Mutating an antibody Fv against a Synechococcales sulfotransferase

The target, a sulfotransferase family protein from Synechococcales or possibly one domain of it: MIHFAHIPKTGGTSVEKYILSTRITRHAFLDCSFATHRAQSPWNNSSPQHIDGASLRRLFPSNFFTDFFAILRDPINRFISAYLFQMDEPGSKLRQISVNEFIATYLEASFKRNGWCDNHFLPQKRFLHPEGNYKLFYLNSEGMKKVKAYLDELLEIPENFTQIPQVMQSDKQSSIDLKADLTSESINRLKIIYKEDYGIIKSLTHNEP

The starting antibody Fv: VH: QVQLVQSGAEVKKPGASVKVSCKASGYTYSDIIIHWVRQAPGQGLEYMGWINLYRRYLNYAQKFQGRVTMTRDTSISTVYMEVRRLRSDDTAVYYCATLPPGLNVWGQGTLVTVSS VL: DIVMTQSPSSLSASVGDRVTITCRASQNIFNFFHWYQHEPGKAPKLLIYAVDKLKGGVTSRFSGSGSGTDFTLTISTLQPEDFATYYCLQSEYFPYTFGGGTKVDIK

Computed backbone of the complex, before any changes:
């Protein structure tokens, strides 16, 4: 079993579509086939692909998986994408709370609520199996080329096979408008809340040739 | 600074409708949620629902579903709350408010009196 | 709907007294819990938000505590301006619901 930690809003749908477009004959993945918004599965309160690392460890030891990989994103841009996506959900609580209020008072507290908003606001580090050795990539054009190369080798896919599709972009104007609504205090607060993710991302840029 | 200014007091007969306005000013961003709360004489605070001033979101408490309509006019930064088929137990002070945390701004209140 | 059970419904106290007011939610509301002060003829005034965070400009005589379902407002040294009705509010679940109120009267 390969664990792709499908961190919300980091390009995971593109990766899943790429993998599905291959004829995978000898590898299995946790994927989006389970209903997400019921929040109560027999195993976890999130969709299978968005399971947090601690919950994943309770279900599977690390030696159940042969390989681990994940894609990381700039934490502020990921937050904006997650907030817009979750606000669009029918009955979303976010429609009745200002974004600056959510960041200041509720965002960090929500991390104790297993499966809340299908883990869309959880720090990216929390999606990693505690005992897993992850190959990590960054969401940009260069990082996605590396993801393709990794998958093509891992799954034995011919090099001339199709490209990873581009899917699921937030509306650009909505992202600009939301970014303009964030106060400098809220931006600083997000940097503190997601400081471990920034640490991991910084480590990628120093360690990559 | 944010202010909410409501329309003046109204006296209505049972079966009529009332439309209370709430004008927002002094804000610098487009994510403002206006809540409506009322207080009948000698009673506690009763939550009615909310409307977003600039986005297409609103919700009504179940008790008010079907009798209350919230609308907005973004050109004048104003929301409206209309109660139809008024009854004597709709006599109350009606407040518009932004609720915590962050902003906590209340309108001055609008007394609606329903007299037979 | 979330039922907010506020107690007592009223109390009499003297200037200088320590006053406590409690509010119980019918289910876990996390930190989406707030305290208001309401004087007749005025709009409600926020005192405490998110359980224990003092609203700017509110005197430190007011404090909040609690978690999950049980919450407390404390006035350490009651002053003449504190005679009012106090309401709790939950904002975790729609519709938002207020407690029944606690009227604090001068003894």
């Amino acid at each position: 079993m390969i664990h792709f930690a499908h961190i919300p809003k980091t390009g995971g749908t593109s990766v899943e579509k790429y993998i599905l477009s291959t004829r995978i004959t000898r590898h299995a993945f946790l994927d989006c086939s389970f209903a997400t918004h019921r929040a109560q599965s027999p195993w976890n309160n999130s969709s299978p692909q968005h399971i947090d690392g601690a919950s994943l460890r309770r279900l599977f030891p690390s030696n159940f998986f042969t390989d681990f990989f994940a894609i990381l994103r700039d934490p502020i841009n990921r937050f904006i994408s997650a907030y817009l996506f979750q606000m669009d959900e029918p009955g979303s609580k976010l429609r009745q709370i200002s974004v600056n209020e959510f960041i200041a008072t509720y965002l960090e507290a929500s991390f104790k609520r297993n499966g809340w908003c299908d883990n869309h606001f959880l720090p990216q580090k929390r999606f990693l199996h505690p005992e897993g050795n992850y190959k990590l990539f960054y969401l940009n054009s260069e990082g996605m080329k590396k993801v393709k190369a990794y998958l093509d080798e891992l799954l034995e896919i011919p090099e001339n096979f199709t490209q990873i599709p581009q899917v699921m972009q937030s509306d650009k104007q909505s992202s600009i408008d939301l970014k303009a609504d964030l106060t400098s205090e809220s931006i600083n607060r997000l940097k503190i809340i997601y400081k471990e993710d920034y640490g991991i991302i910084k480590s990628l840029t120093h360690n990559e040739p | 600074q944010v202010q909410l200014v409501q329309s003046g007091a109204e006296v209505k007969k049972p079966g009529a409708s009332v439309k209370v306005s709430c004008k927002a000013s002094g804000y610098t961003y487009s994510d403002i949620i206006i809540h409506w709360v009322r207080q009948a004489p000698g009673q506690g605070l009763e939550y009615m629902g909310w409307i977003n001033l600039y986005r297409r979101y609103l919700n009504y408490a179940q008790k008010f579903q079907g009798r209350v309509t919230m609308t907005r006019d973004t050109s004048i930064s104003t929301v409206y709350m209309e109660v139809r088929r008024l009854r004597s137990d709709d006599t109350a002070v009606y407040y518009c408010a932004t609720l915590p945390p962050g902003l906590n701004v209340w309108g001055q209140g609008t007394l609606v009196t329903v007299s037979s | 709907d979330i039922v907010m059970t506020q107690s007592p419904s009223s109390l009499s106290a003297s200037v200088g007294d320590r006053v406590t007011i409690t509010c119980r939610a019918s289910q876990n509301i996390f930190n989406f819990f707030h305290w208001y002060q309401h004087e007749p003829g005025k709009a409600p005034k926020l005192l405490i938000y998110a359980v224990d965070k003092l609203k700017g400009g509110v005197t430190s005589r007011f404090s909040g505590s609690g978690s999950g379902t049980d919450f407390t407002l404390t006035i350490s040294t009651l002053q003449p301006e504190d005679f009012a009705t106090y309401y709790c509010l939950q904002s975790e679940y729609f519709p938002y619901t207020f407690g029944g109120g606690t009227k604090v009267d001068i003894k």

The site is largely helical. It centres on the target's stretch from Lys93 to Tyr106, with Met87, Arg113 and Asp181 nearby. At the start, the heavy chain covers Met87, Arg95, Gln96 and Asp181, while the light chain meets Lys93, Tyr106 and Arg113. All structures and binding effects here are computed, and none has been measured. Numbering is sequential along each chain rather than by an antibody scheme, and residues not assigned to the heavy or light chain are the target's.

The first variant, light-chain Glu92Asp in CDR-L3, leaves predicted binding about the same. The shorter acid keeps the salt bridges to Lys93 and Arg113 but loses a backbone hydrogen bond to Lys93, suggesting that charge matters more than reach. The starting design remains the current lead.

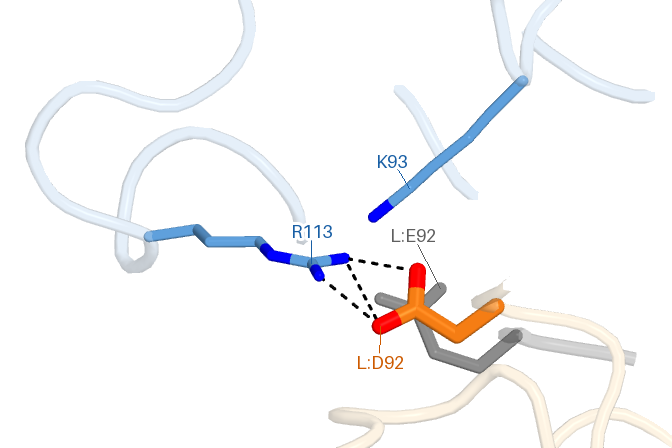
Light-chain Glu92Asp beside Lys93 and Arg113, with the old side chain gray, the new one orange and target residues blue. Throughout, dashed lines are the polar contacts of just the one model drawn; a bond that most other predictions lack is treated as absent in the text.

Heavy-chain Tyr57Lys, in CDR-H2, is predicted to weaken binding greatly. The tyrosine lies against Met87 and Arg95; with lysine, the complex cannot be modelled reliably. Trading a broad ring for a positive charge beside an arginine is a plausible cause. Tyrosine stays.

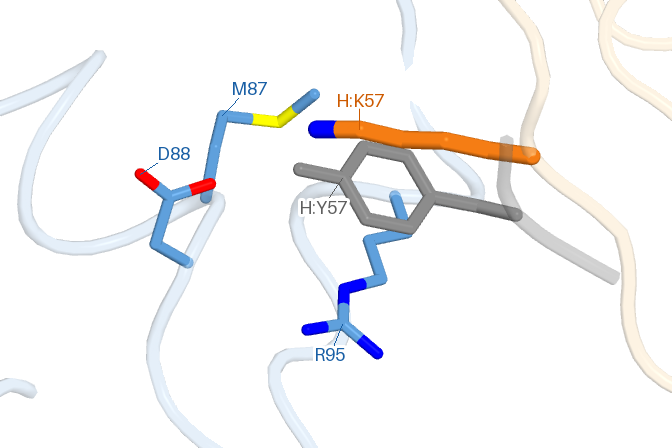
Heavy-chain Tyr57Lys with the target's Met87, Asp88 and Arg95.

In the same loop, heavy-chain Asn52His is predicted to strengthen binding. Asparagine only grazes Arg95, whereas histidine hydrogen-bonds to its backbone, probably helped by its longer reach. Light-chain Tyr96 also gains a hydrogen bond to the backbone of Gln96. This variant becomes the current lead.

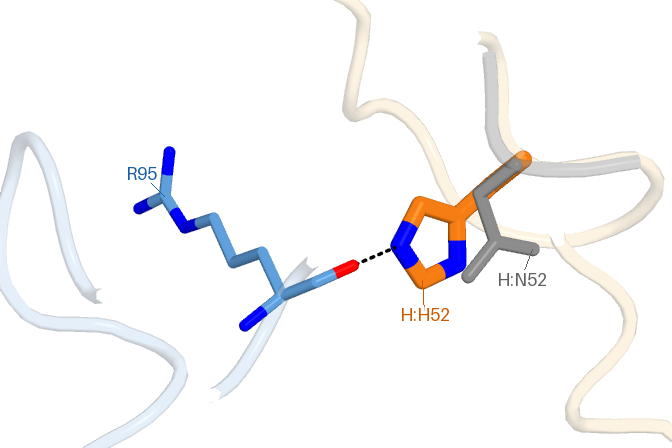
Heavy-chain Asn52His with the target's Arg95.

With light-chain His34Gly, in CDR-L1, the prediction is for stronger binding. The histidine brushes Tyr106, and glycine makes no consistent target contact. Meanwhile heavy-chain Asp31 settles against Val99, and heavy-chain Pro101 loses contact with Glu101. Removing bulk may let the loops reseat, though the contacts do not really explain the gain. The mutation is carried forward.

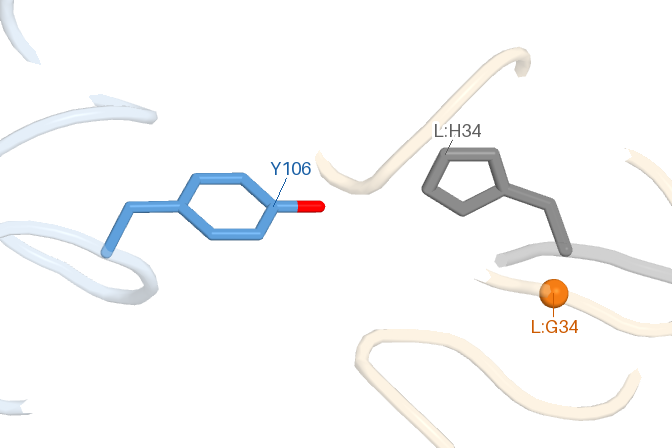
Light-chain His34Gly with the target's Tyr106.

Together, heavy-chain Trp50Ala and Tyr57Ala are predicted to weaken binding sharply. The two CDR-H2 rings cover Met87, Arg95 and Gln96; the alanines retain only contact with Arg95 and a glancing one with Gln96. Heavy-chain Ser30 loses its backbone hydrogen bond to Asp181, and heavy-chain His52 its bond to Arg95. New hydrogen bonds from heavy-chain Asp31 to Ser98 and Asn100 apparently cannot replace what is lost. Neither mutation is kept.

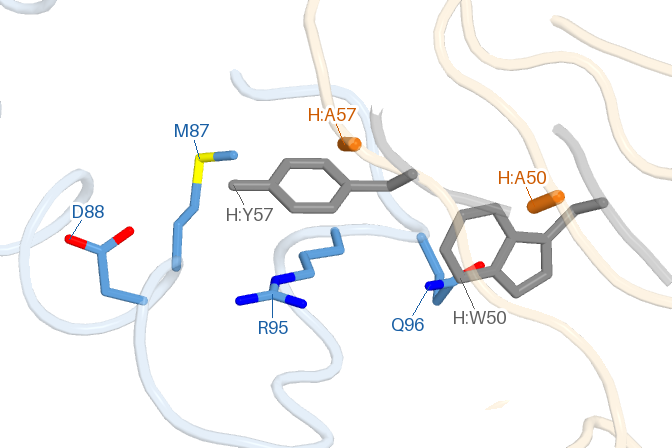
Heavy-chain Trp50Ala and Tyr57Ala with the target's Met87, Asp88, Arg95 and Gln96.

Light-chain Asn31Gln with Glu92Ala gives much weaker predicted binding. The CDR-L1 amide moves from Tyr106 to Ala109, and the alanine offers only a backbone hydrogen bond to Lys93 in place of salt bridges to Lys93 and Arg113. Since aspartate is tolerated there, the missing charge is a likely contributor, but the two mutations are not separated. Both are dropped.

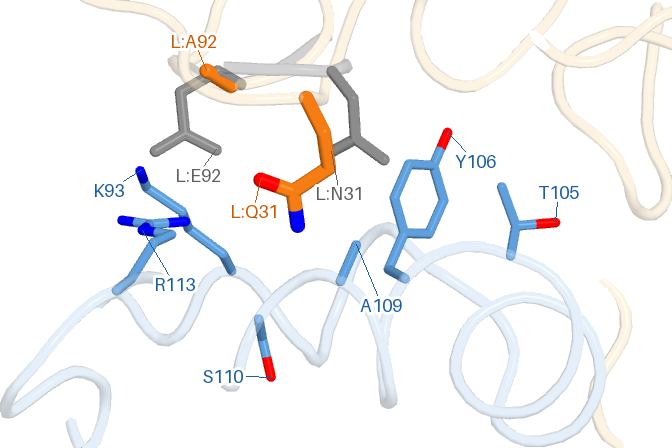
Light-chain Asn31Gln and Glu92Ala with the target's Lys93, Tyr106, Ala109 and Arg113.

Light-chain Phe30Ile, in CDR-L1, is predicted to weaken binding substantially. Both side chains rest against Arg113, but light-chain Glu92 now loses its salt bridge to Lys93. An aromatic face can pair with an arginine's charged group as a branched aliphatic chain cannot, and may also help position the neighbouring acid. Phenylalanine is retained.

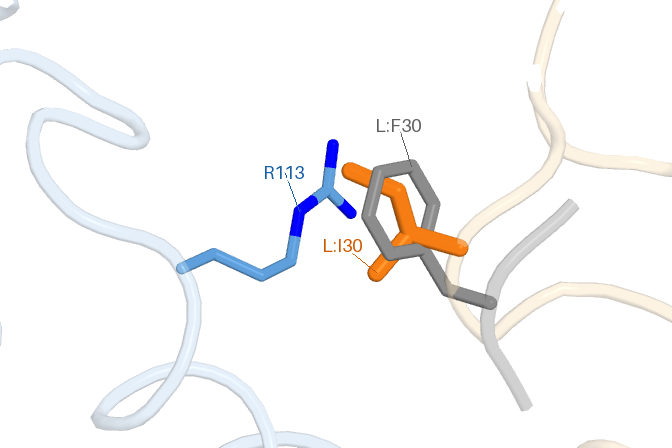
Light-chain Phe30Ile with the target's Arg113.

Combining heavy-chain Tyr57Ile with light-chain Tyr49Arg is predicted to weaken binding severely. The former tyrosine contacts Met87 and Arg95, and the latter, a framework residue, contacts Thr105. No trustworthy complex emerges, so there are no new contacts to interpret and neither mutation can be singled out. The current lead stands.

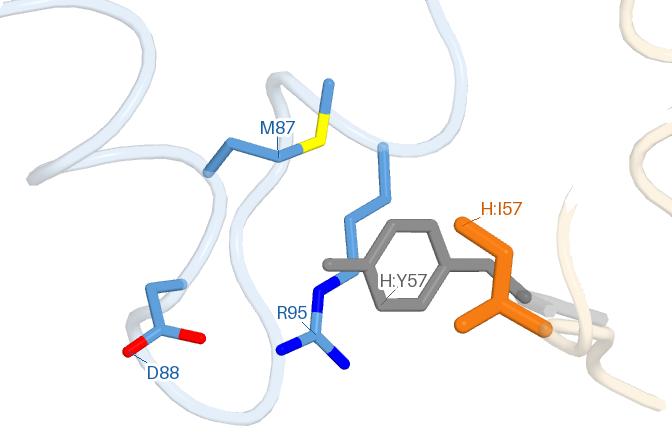
Heavy-chain Tyr57Ile, laid onto the earlier design's pose, with the target's Met87, Asp88 and Arg95.

In CDR-H3, heavy-chain Pro100Asp and Gly102His are jointly predicted to strengthen binding. Before, the proline leans on Glu101 and the glycine bonds to it through the backbone. Now aspartate hydrogen-bonds to both the side chain and backbone of Ser98, while histidine keeps the backbone bond and adds side-chain bonding and packing with Glu101. Heavy-chain Pro101 also regains contact with Glu101. These gains seem to outweigh placing the aspartate near the like-charged Glu101, although the credit cannot be divided. Both mutations enter the current lead.

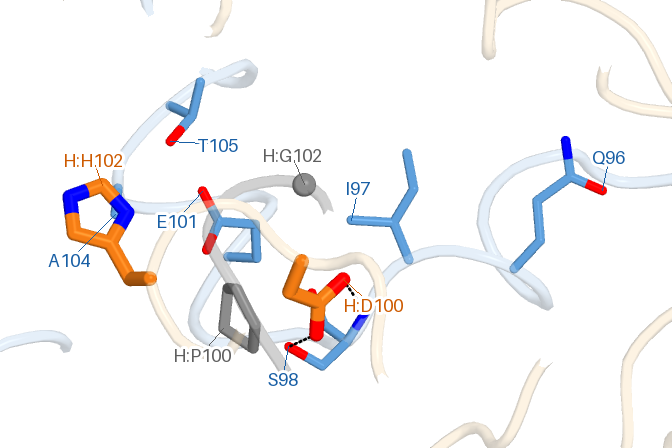
Heavy-chain Pro100Asp and Gly102His with the target's Gln96, Ser98, Glu101 and Thr105.

Next door, heavy-chain Leu103Phe makes little difference to predicted binding. Either side chain only skims Glu101. Elsewhere, heavy-chain Arg56 gains a salt bridge to Asp88, light-chain Phe94 meets Gln96, and heavy-chain Asp100 no longer crowds Glu101, all without net benefit. Leucine stays.

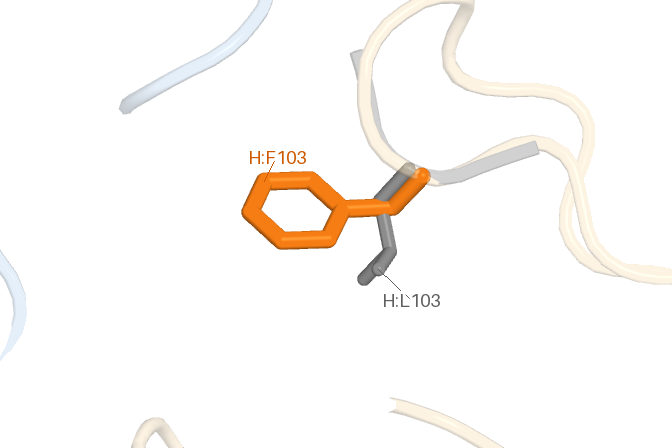
Heavy-chain Leu103Phe, with no target residue close enough to be drawn.

Predicted binding holds steady with heavy-chain Tyr29Met, in CDR-H1. Tyrosine lies across Asp181 and Thr183, whereas methionine just reaches Asp181, so this packing seems to contribute little. The mutation is not adopted.

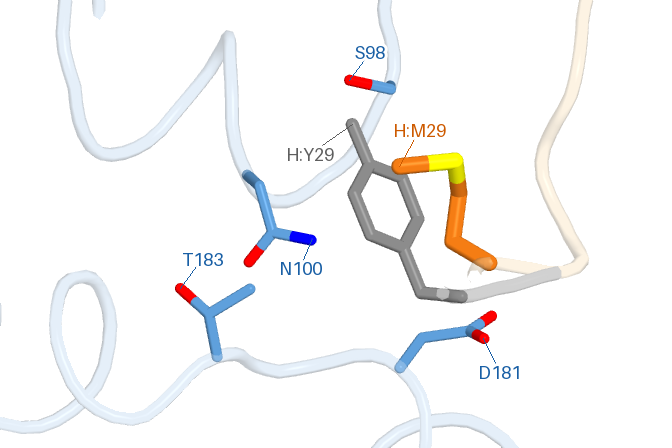
Heavy-chain Tyr29Met with the target's Asp181 and Thr183.

Heavy-chain Pro101Arg, in CDR-H3, is predicted to weaken binding. Arginine keeps the proline's contact with Glu101, adds a backbone hydrogen bond to it and also bonds to Tyr106. The contacts therefore do not account for the loss; perhaps proline's rigidity holds the loop in a useful shape. Proline is kept.

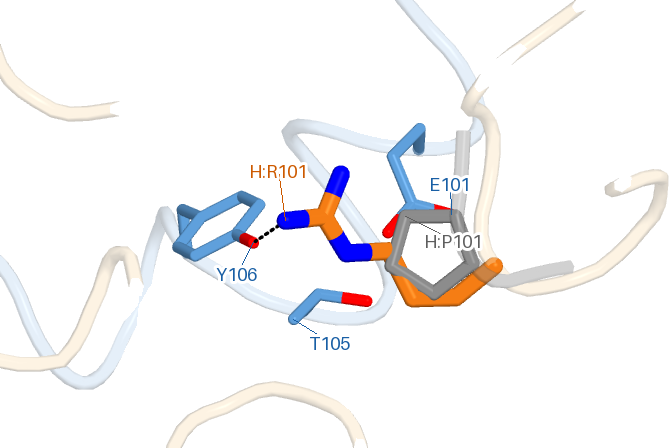
Heavy-chain Pro101Arg with the target's Glu101, Thr105 and Tyr106.

Pairing heavy-chain Tyr29Asn with Tyr57Lys also lowers predicted affinity. Asparagine gives up the packing against Asp181 and Thr183 for slight contact with Asn100 and Thr183, and lysine leaves Arg95 and scarcely meets Met87. Heavy-chain Ser30, Trp50 and His52 lose hydrogen bonds, and heavy-chain Asp31 comes close to the like-charged Asp181. The lysine is the likelier cause, given its earlier effect alone, though the loss is smaller here. The current lead is unchanged.

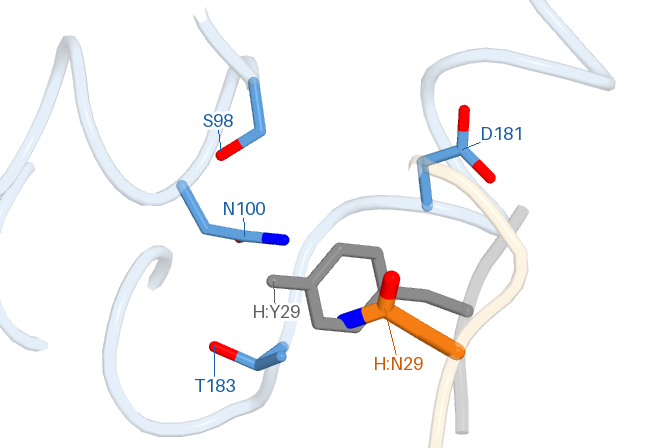
Heavy-chain Tyr29Asn with the target's Asn100, Asp181 and Thr183.

Heavy-chain Asp31Asn with Tyr57Phe is predicted to leave binding essentially unchanged. In CDR-H1, asparagine preserves the contact with Ser98 and the hydrogen bond to the Val99 backbone, and adds a backbone bond to Asp181. Phenylalanine covers Met87 and Arg95 as tyrosine does, which suggests the ring matters more than the hydroxyl. Neither is carried forward.

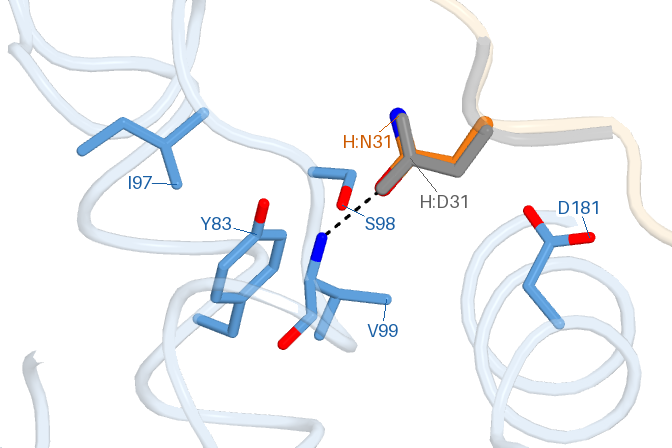
Heavy-chain Asp31Asn with the target's Ser98, Val99 and Asp181.

For heavy-chain Leu103Met with light-chain Phe32Met, predicted binding stays level. The heavy-chain position remains marginal to Glu101. The light-chain methionine, in CDR-L1, loses Lys93 but keeps Ile97 and Tyr106, so a flexible hydrophobic side chain may suffice there. The current lead is retained.

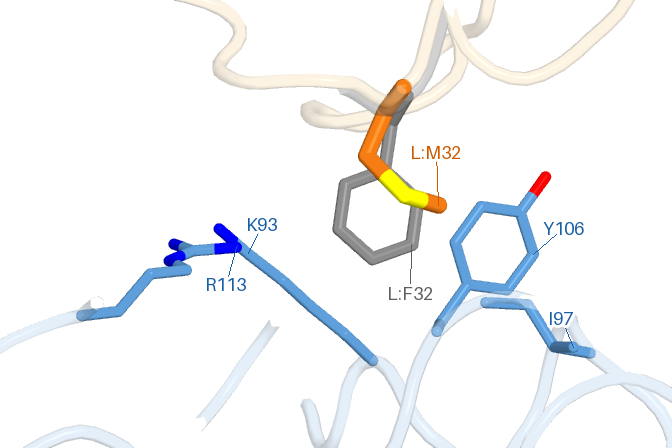
Light-chain Phe32Met with the target's Lys93, Ile97, Tyr106 and Arg113.

Light-chain Ser91Thr, in CDR-L3, has no appreciable effect on predicted binding. Serine lightly contacts Lys93 and Gln96; threonine makes a backbone hydrogen bond to Lys93, and light-chain Phe94 meets Gln96. These adjustments seem too small to matter, and serine stays.

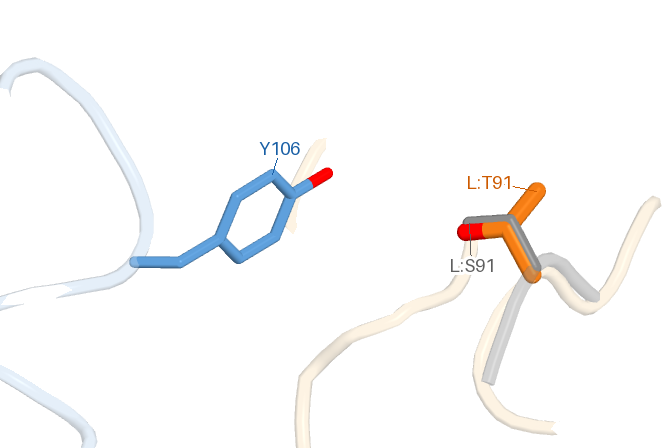
Light-chain Ser91Thr with the target's Tyr106.

The best design overall carries heavy-chain Asn52His, Pro100Asp and Gly102His, plus light-chain His34Gly. It is predicted to bind far more strongly than the starting Fv, and its interface is modelled with confidence.

Its sequence: VH: QVQLVQSGAEVKKPGASVKVSCKASGYTYSDIIIHWVRQAPGQGLEYMGWIHLYRRYLNYAQKFQGRVTMTRDTSISTVYMEVRRLRSDDTAVYYCATLDPHLNVWGQGTLVTVSS VL: DIVMTQSPSSLSASVGDRVTITCRASQNIFNFFGWYQHEPGKAPKLLIYAVDKLKGGVTSRFSGSGSGTDFTLTISTLQPEDFATYYCLQSEYFPYTFGGGTKVDIK

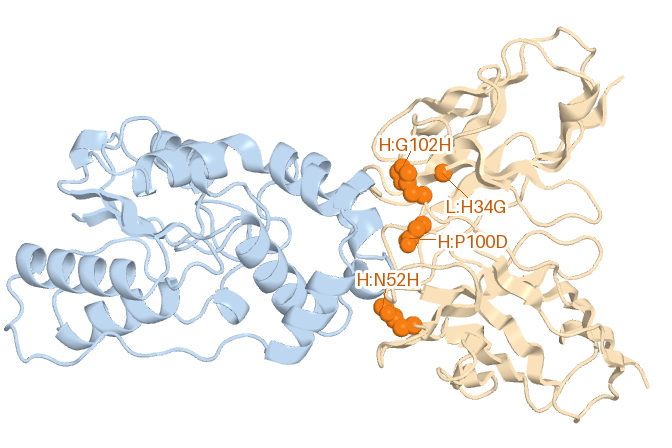
The final complex, with the target pale blue, the binder pale orange and side chains that differ from the start as orange spheres.

For this target, the predictions favor aromatic cover over Met87, Arg95 and Gln96, from tryptophan at heavy-chain 50 and tyrosine or phenylalanine at heavy-chain 57, with histidine at heavy-chain 52 bonding to the Arg95 backbone. Lys93 and Arg113 are best met by an acid at light-chain 92 and a ring at light-chain 30. Along Ser98 and Glu101, the preferred arrangement is aspartate, proline and histidine at heavy-chain 100 to 102, and glycine is favored over histidine at light-chain 34. There appears to be more latitude at heavy-chain 29, 31 and 103 and light-chain 32 and 91. The predictions argue against removing the CDR-H2 rings or the light-chain acid, against lysine at heavy-chain 57 and isoleucine at light-chain 30, and against replacing heavy-chain Pro101 with arginine, even though that adds hydrogen bonds.